Antibody Fv variants against a Clostridium Dabb family protein

The target was a Dabb family protein from Clostridium: MIRHIVSWNYREDLSKEENYKNARKVKEDLEGLKDKIEGIKFIEVIIDPIKSCTADVILISEFETMKELDYYQVHDEHVKVGKFIRANLTNRQCIDYEF

The starting Fv, with VH and VL each numbered sequentially, was: VH: EVQLVESGGGLVQPGRSLRLSCAASGFIFRRSFMNWVRQAPGKGLEWVSGISGFYGTTSYADSVQGRFTISRDNGKNSLYLQMNSLRAEDTALYFCAKIWLDPDDYEIGAVWGQGTMVTVSS VL: QSELTQPRSVSGSPGQSVTISCTGSSSDVGVFTVVHWYQQHPGKAPKLLISGTDDRASGVPDRFSGSKSGNTASLTISGLQAEDEADYYCQSYGGYLTTNVFGTGTDVTVL

Predicted structure:
């Protein structure tokens, strides 16, 4: 199994309300990929992390093998969401590991 | 600056072998999906082989399966193509290429080397 | 059969628009995966123009645009200039992610 974790921060040049609206859209769109892309075993986006967390938006996802993660990465539906994310969130960090 | 430099091309007879090398710099090589792409004179681009950076998973075009072997040395930032049982139709300019798997890769863009020429002729 | 079909050539006068199509040869090739576009001038290595179907690469003029509908991706060059005369290739992924598929190539001529 592969766990794919990604975190982002809010844009400093957007209001708190705008950033949260964008975060909700990211949550809805990424979690919705489970119905559109084969091979996603688990997907959840956290937009209300506890105060000790330095990230503002967190994707947690799981795939059976690297093959499924690679397919997810290049899928049209993921790339559409990724474009919105790149325009509206910052400081992407990625943690990938096998378990 | 990202740089890919191919070497090892030359003139060989059919049935012989060659080993191509590609030296990489300016990016995180060990995480990058690397490829060989060839172009026969006056023809289009043909993907030959790829190797992932995560597990070193390899893949080959049907035309080279069983004859060519892609490999990498992450300690030397180097990509290789072992070409066995060469045929006249393998004559081409061979490019080393970093081709994106995902636009969210923090190493944005595709990078191509200048190519190394392989001529297979009697 | 894993091939992306492009027109062999297109032409236009300076200032006009041209569109290059890229169509998958099977139901799985390029249907669900992104399409990239490359420009190649004679004697040069290919250069990335468009990634992720419609994202211009750094330094690429905004007269280049990409789109995709169903099994067909399109590259449009608006405001055609003499330096746009080159070969253009689309590229996508086969049913397995480690397999790349290139288009047949399109020769763009500026009249």
């Amino acid at each position: 199994m592969i766990r794919h974790i990604v975190s982002w921060n809010y844009r400093e040049d957007l209001s708190k309300e705008e950033n949260y609206k964008n975060a909700r859209k990211v949550k809805e769109d990424l979690e919705g990929l489970k119905d559109k892309i084969e091979g996603i075993k688990f997907i959840e986006v956290i937009i209300d992390p506890i105060k000790s967390c330095t990230a503002d938006v967190i994707l947690i996802s799981e795939f059976e093998t690297m093959k499924e993660l690679d397919y997810y990465q290049v899928h049209d539906e993921h790339v559409k969401v990724g474009k919105f994310i790149r325009a509206n969130l910052t400081n992407r960090q990625c943690i990938d590991y096998e378990f | 600056e990202v740089q890919l430099v191919e070497s090892g091309g030359g003139l060989v007879q059919p049935g012989r072998s060659l080993r191509l090398s590609c030296a990489a710099s300016g990016f995180i090589f060990r995480r990058s999906f690397m490829n060989w792409v060839r172009q026969a004179p006056g023809k289009g681009l043909e993907w030959v082989s790829g190797i992932s950076g995560f597990y070193g998973t390899t893949s080959y075009a049907d035309s080279v399966q069983g004859r060519f072997t892609i490999s990498r040395d992450n300690g030397k930032n180097s990509l290789y193509l072992q070409m066995n049982s060469l045929r006249a139709e393998d004559t081409a300019l061979y490019f080393c290429a970093k081709i994106w798997l995902d636009p969210d890769d923090y190493e944005i863009g595709a990078v191509w080397g200048q190519g190394t020429m392989v001529t297979v002729s009697s | 059969q894993s091939e992306l079909t492009q027109p062999r050539s297109v032409s236009g006068s300076p200032g006009q628009s041209v569109t290059i199509s890229c169509t998958g040869s099977s139901s799985d090739v390029g249907v669900f995966t992104v399409v990239h576009w490359y420009q190649q001038h004679p004697g040069k290595a290919p250069k990335l123009l468009i990634s992720g179907t419609d994202d211009r690469a750094s330094g690429v003029p905004d007269r280049f645009s990409g789109s995709k509908s169903g099994n067909t991706a399109s590259l449009t060059i608006s405001g055609l200039q003499a330096e746009d005369e080159a070969d253009y290739y689309c590229q996508s992924y086969g049913g397995y992610l480690t397999t790349n598929v290139f288009g047949t190539g399109t020769d763009v001529t500026v009249l």

All structures and outcomes described here were computed rather than measured, and real binding may differ.

The first mutant changed D to G at position 102, P to A at 103 and D to T at 104 in VH CDR-H3. The old residues had touched target Q73, V79 and R92, respectively. It ranked far higher than the start and became the baseline. VH G102 only grazed Q73, the VH A103 backbone hydrogen-bonded to it, and VH T104 lay against R92. VH W100 also settled onto target D70 and V74, and VH Y106 onto target R86. A more flexible loop may have let these rings reach the surface, though no single change could be credited.

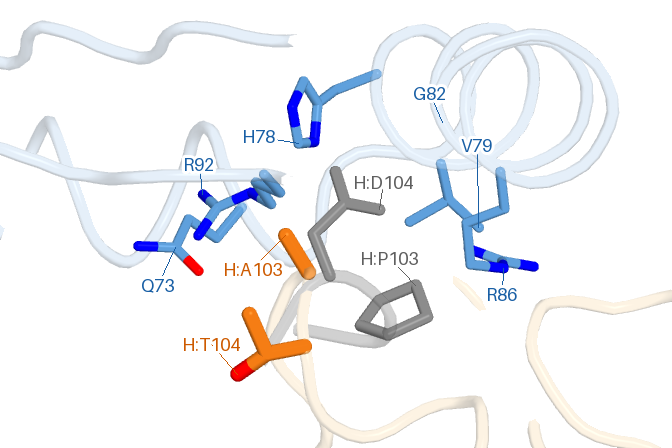
VH P to A at 103 and D to T at 104, with old side chains gray, new ones orange, and target residues including Q73, V79 and R92 blue. Dashes in these pictures mark polar contacts in a single prediction; the text goes by what most predictions agree on, which may be fewer bonds.

In VL, V to R at position 34 was paired with Y to K at 93. V34 had made backbone hydrogen bonds to target V74 and D76 and touched V79, while Y93 had rested on target V74. The mutant ranked far lower and could not be placed reliably. Long, charged side chains probably suited these target valines poorly.

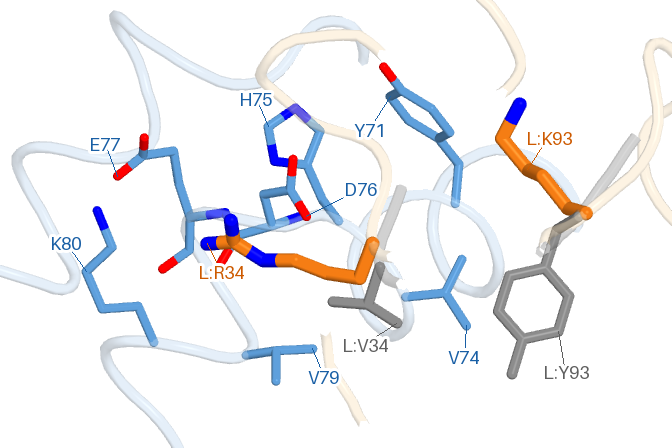
VL V to R at 34 and Y to K at 93, overlaid on the earlier pose near target V74, D76 and V79.

A lone change, Y to E at VL position 93, replaced the ring that lay on target V74. Predicted binding was much weaker, and no dependable binding geometry emerged. A carboxylate was presumably a poor cover for a nonpolar valine.

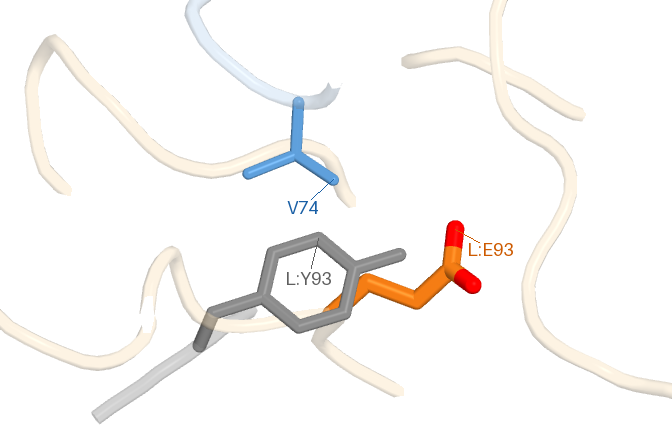
VL Y to E at 93 beside target V74.

Next came G to Y at VH position 102 with F to L at VL position 32. The glycine had grazed target Q73, and the phenylalanine had touched H75 and bonded backbone to backbone with D76. This was expected to be a much weaker binder. VL L32 kept those contacts and VH Y102 reached target D70 and Q73, but VH A103 lost its hydrogen bond, and VL D55 and L97 lost packing against target K83 and D70. The added bulk may have shifted the Fv.

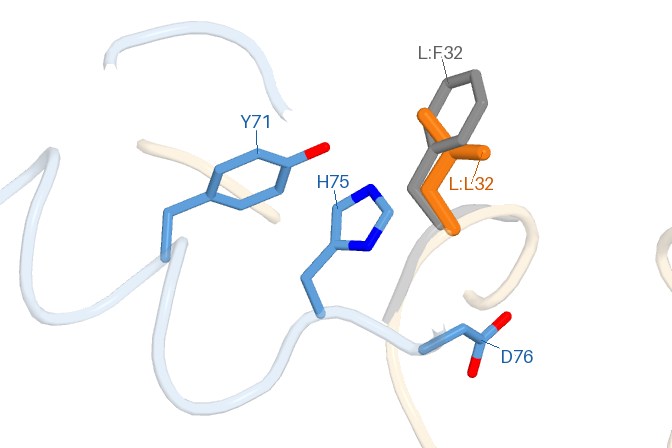
VL F to L at 32 near target Y71, H75 and D76.

D to E at VL position 55 lengthened a CDR-L2 residue that lay against target K83 and formed a salt bridge with R86. The mutant was predicted to bind more tightly and became the baseline. The contacts stayed the same, so the gain may have come from the longer side chain reaching R86 with less strain.

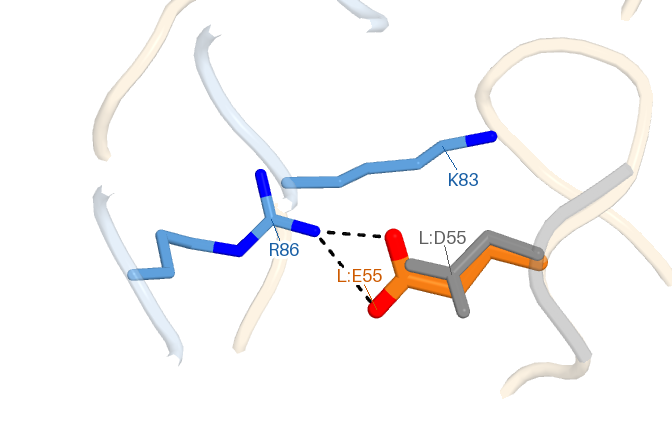
VL D to E at 55 with target K83 and R86.

A to E at VH position 103 was combined with Y to W at VL position 96. The alanine backbone had bonded to target Q73, and the tyrosine had touched K67. The pair ranked lower. VH E103 formed a salt bridge with target R86 and touched R92, while VL W96 only brushed target K67 and E68. VH W100 lost contact with Q73 and VH T104 with R92, so the new charge pair may have come at the expense of the loop's fit.

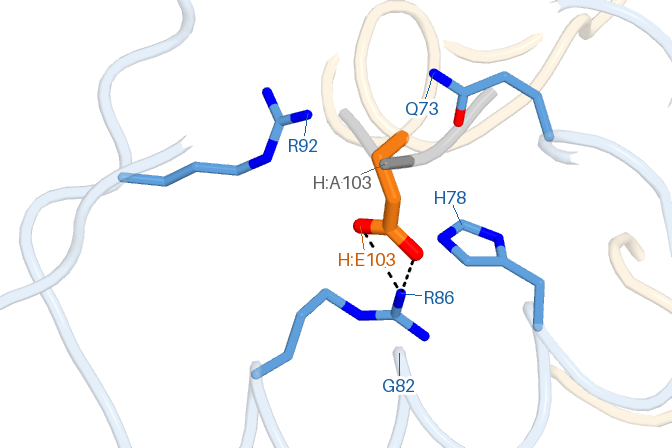
VH A to E at 103 near target Q73, R86 and R92.

Another mutant changed T to V at position 33 and G to S at 95 in VL. The threonine had sat against target Y71 and V74, and the glycine had no lasting contact. It was predicted to bind more weakly. VL V33 kept the same partners, but the nearby polar network shifted: VL T53 gained a hydrogen bond to target D76, VL V34 lost its own, and VL D54 lost its salt bridge to target K83. The threonine hydroxyl may have helped position CDR-L1, though the serine could also have been responsible.

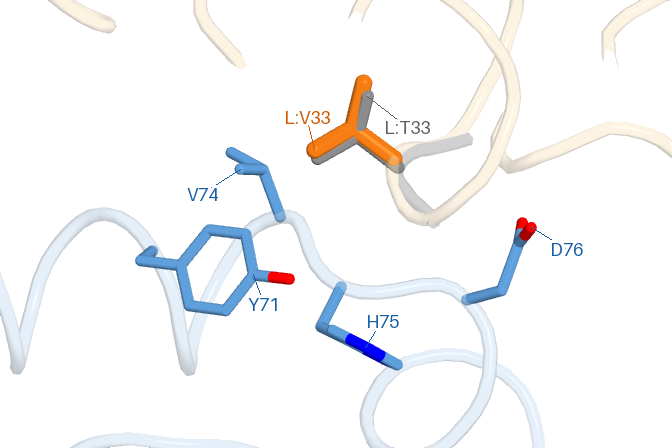
VL T to V at 33 beside target Y71 and V74.

In VL, T to S at position 33, E to D at 55 and L to R at 97 were made together. The threonine had touched target Y71 and V74, the glutamate K83 and R86, and the leucine D70. The mutant ranked far lower, with its placement uncertain. Undoing the favorable glutamate probably contributed, but the effects could not be separated.

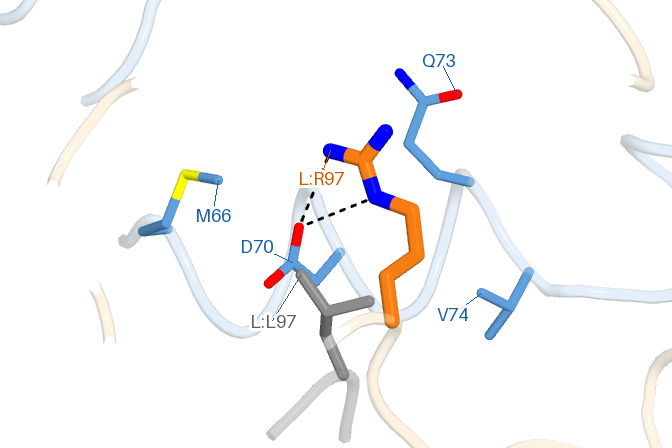
VL L to R at 97 near target M66, D70, Q73 and V74.

W to L at VH position 100 came with T to D at 33 and E to D at 55 in VL. The tryptophan had covered target D70, Q73 and V74, the threonine Y71 and V74, and the glutamate K83 and R86. Much weaker binding was predicted, without a reliable complex. Less nonpolar cover around V74 was a plausible cause.

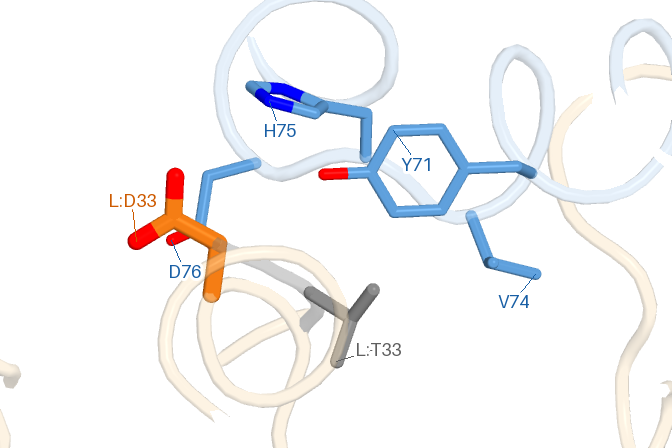
VL T to D at 33, overlaid on the earlier pose near target Y71, V74 and D76.

T to N at VL position 53 altered a residue that only brushed target D76. The mutant ranked about the same and was not kept. The asparagine hydrogen-bonded to D76, but that bond may have done little more than replace one to water.

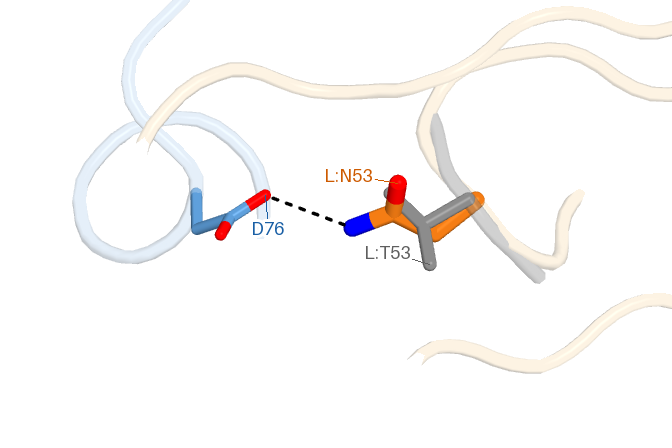
VL T to N at 53 beside target D76.

A to Q at VH position 103 was joined by V to A at 31 and T to S at 53 in VL. VH A103 had bonded to target Q73, and both VL residues had skimmed target D76. The result ranked far lower. The VL contacts stayed marginal, while VH Q103 only grazed Q73 and VH W100 lost touch with it. As with glutamate, a longer side chain at 103 may have unsettled CDR-H3.

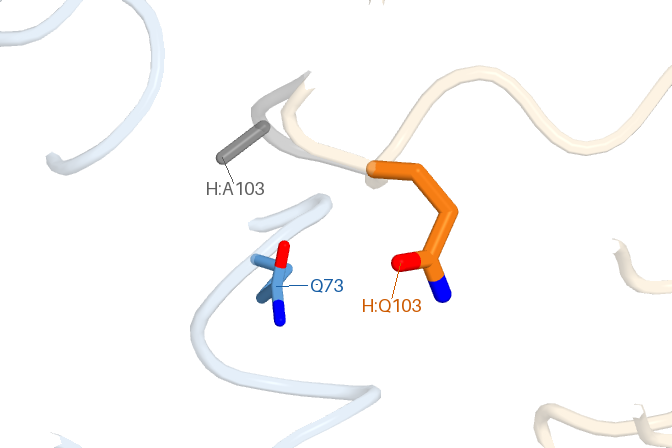
VH A to Q at 103 near target Q73, with the old binder overlaid on the new pose.

Y to D at VH position 106 and Y to G at VL position 93 replaced the rings lying on target R86 and V74, respectively. A much weaker binder was expected. VH D106 made no lasting contact, and VL G93 hardly reached V74. Although VL Y96 picked up target M66 and D70, VH W100 came off D70 and V74, and VH A103 lost its hydrogen bond. One or both tyrosines may therefore have helped seat CDR-H3.

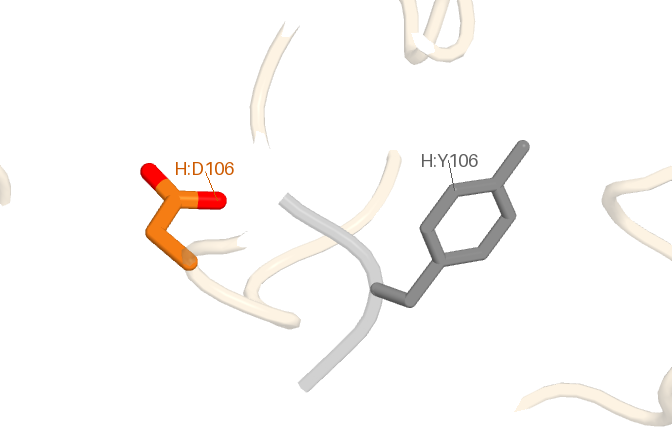
VH Y to D at 106, with the old binder overlaid on the new pose.

The next VL mutant carried F to T at position 32, E to W at 55 and L to N at 97. The phenylalanine had contacted target H75 and D76, the glutamate K83 and R86, and the leucine D70. It ranked far below the baseline. VL T32 kept its contacts and added a hydrogen bond to target Y71, while VL N97 only brushed target K67. VL W55 lay against K83 and R86 but could not form a salt bridge. That loss, and that of the VH A103 hydrogen bond, may have outweighed the gains.

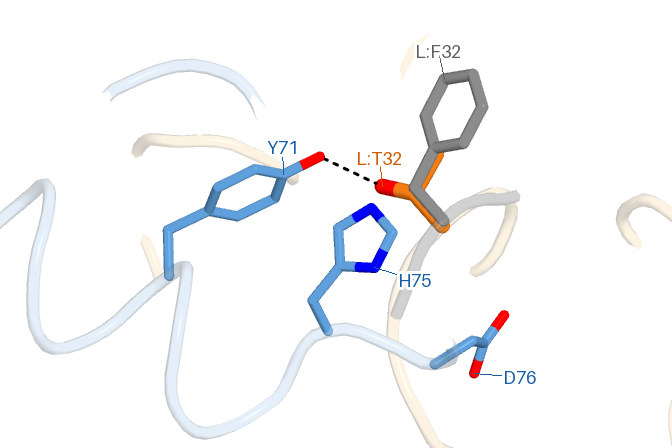
VL F to T at 32 near target Y71, H75 and D76.

S to T at position 52 and Y to G at 55 in VH accompanied E to D at VL position 55. The serine had no regular partner, the tyrosine had rested on target M66, and the glutamate had paired with target R86. The mutant was predicted to bind far more weakly. Neither new VH residue held a contact, and VL D55 paired with target K83 instead. Uncovering M66 and letting go of R86 could both have mattered.

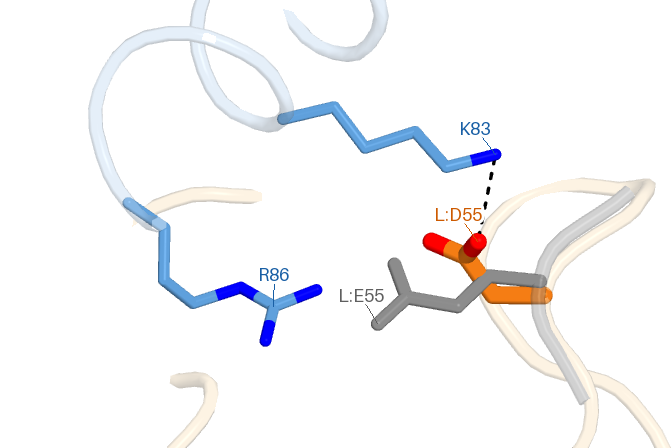
VL E to D at 55 with target K83 and R86.

T to D at VL position 33 was then made alone, at the contact with target Y71 and V74. It ranked far lower and gave no trustworthy placement. A charge was probably hard to accommodate against these largely nonpolar residues, especially with acidic target D76 nearby.

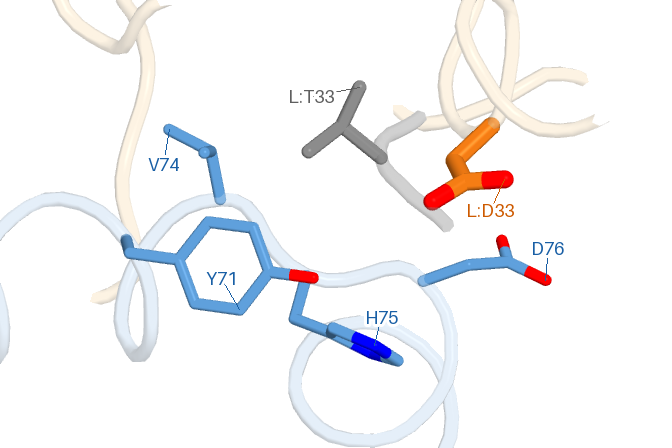
VL T to D at 33 near target Y71, V74 and D76.

E to D at position 55 and Y to G at 93 shortened the VL partners of target R86 and V74, respectively. Binding was expected to be much weaker, and the modelled complex was too uncertain to interpret. This fitted the earlier preferences for glutamate and tyrosine at these sites.

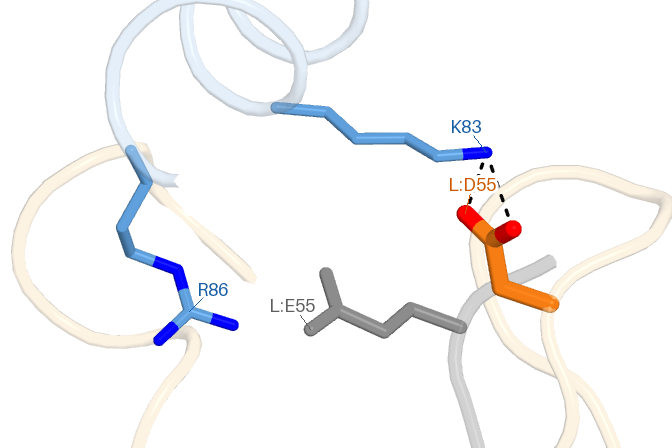
VL E to D at 55 beside target K83 and R86.

T to D at VH position 104 was combined with T to N at VL position 53. The VH threonine had lain against target R92, and the VL threonine had skimmed target D76. The mutant ranked higher and became the baseline. VH D104, the starting residue now in an altered loop, formed a salt bridge with R92, and VL N53 hydrogen-bonded to D76. Since the asparagine alone had made little difference, the salt bridge was the likelier source of the gain.

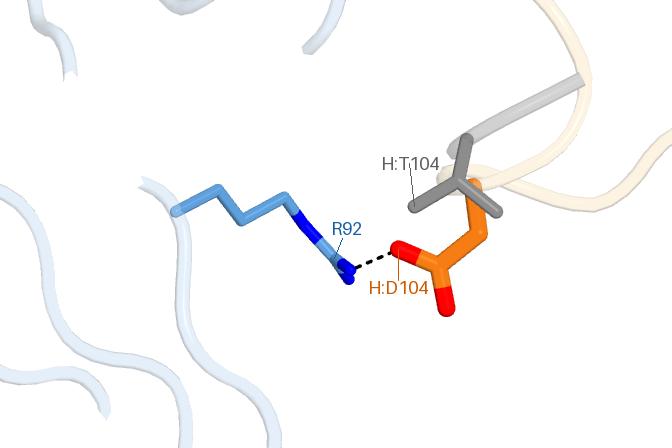
VH T to D at 104 beside target R92.

Y to I at VL position 96 replaced a ring that by then only grazed target K67. Predicted binding was about unchanged, and the baseline was retained. The isoleucine made no lasting contact, suggesting that this position contributed little.

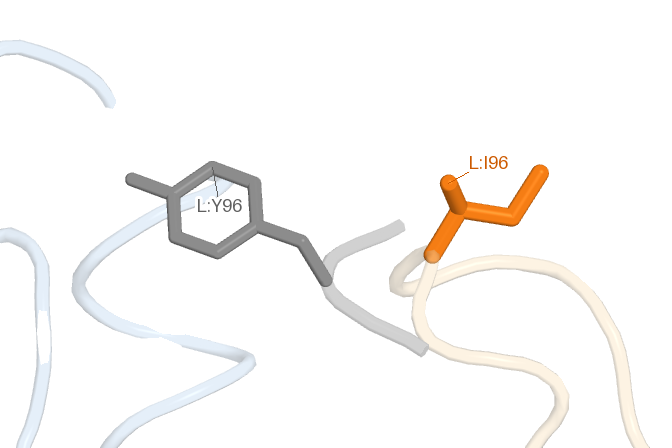
VL Y to I at 96, with the old binder overlaid on the new pose.

The best design differed from the start by D to G at 102 and P to A at 103 in VH, and T to N at 53 and D to E at 55 in VL. It ranked far higher than the start and had a confidently predicted interface.

Its sequence was: VH: EVQLVESGGGLVQPGRSLRLSCAASGFIFRRSFMNWVRQAPGKGLEWVSGISGFYGTTSYADSVQGRFTISRDNGKNSLYLQMNSLRAEDTALYFCAKIWLGADDYEIGAVWGQGTMVTVSS VL: QSELTQPRSVSGSPGQSVTISCTGSSSDVGVFTVVHWYQQHPGKAPKLLISGNDERASGVPDRFSGSKSGNTASLTISGLQAEDEADYYCQSYGGYLTTNVFGTGTDVTVL

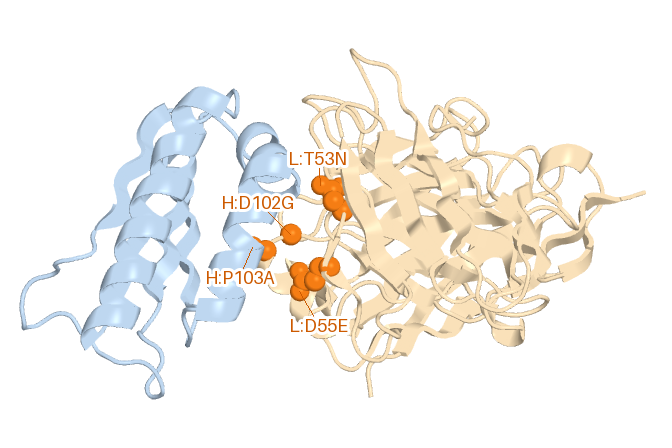
The whole final complex, with the target pale blue, the binder pale orange and side chains that differ from the start as orange spheres.

Overall, the predictions favored uncharged cover over target V74 and its neighbors, supplied by aromatic VH W100 and VL Y93 and the small VL T33. Beside them, VL F32 and V34 held target D76 and V74 through backbone hydrogen bonds, while VH Y55 and Y106 laid their rings on target M66 and R86. Around this core, complementary charges were favored: VH D104 with target R92, VL D54 with K83, VL K68 with D76, and glutamate rather than aspartate at VL 55 with R86. CDR-H3 fared best with small residues at VH 102 and 103, whereas the single changes at VL 53 and 96 mattered little.

The clearest things to avoid were acidic residues at VL 33 or 93. Combined changes also argued, less directly, against enlarging VH 102 or 103 and against removing the aromatic rings that carried the interface. Mutants that gained a hydrogen bond or salt bridge while losing established contacts still ranked lower.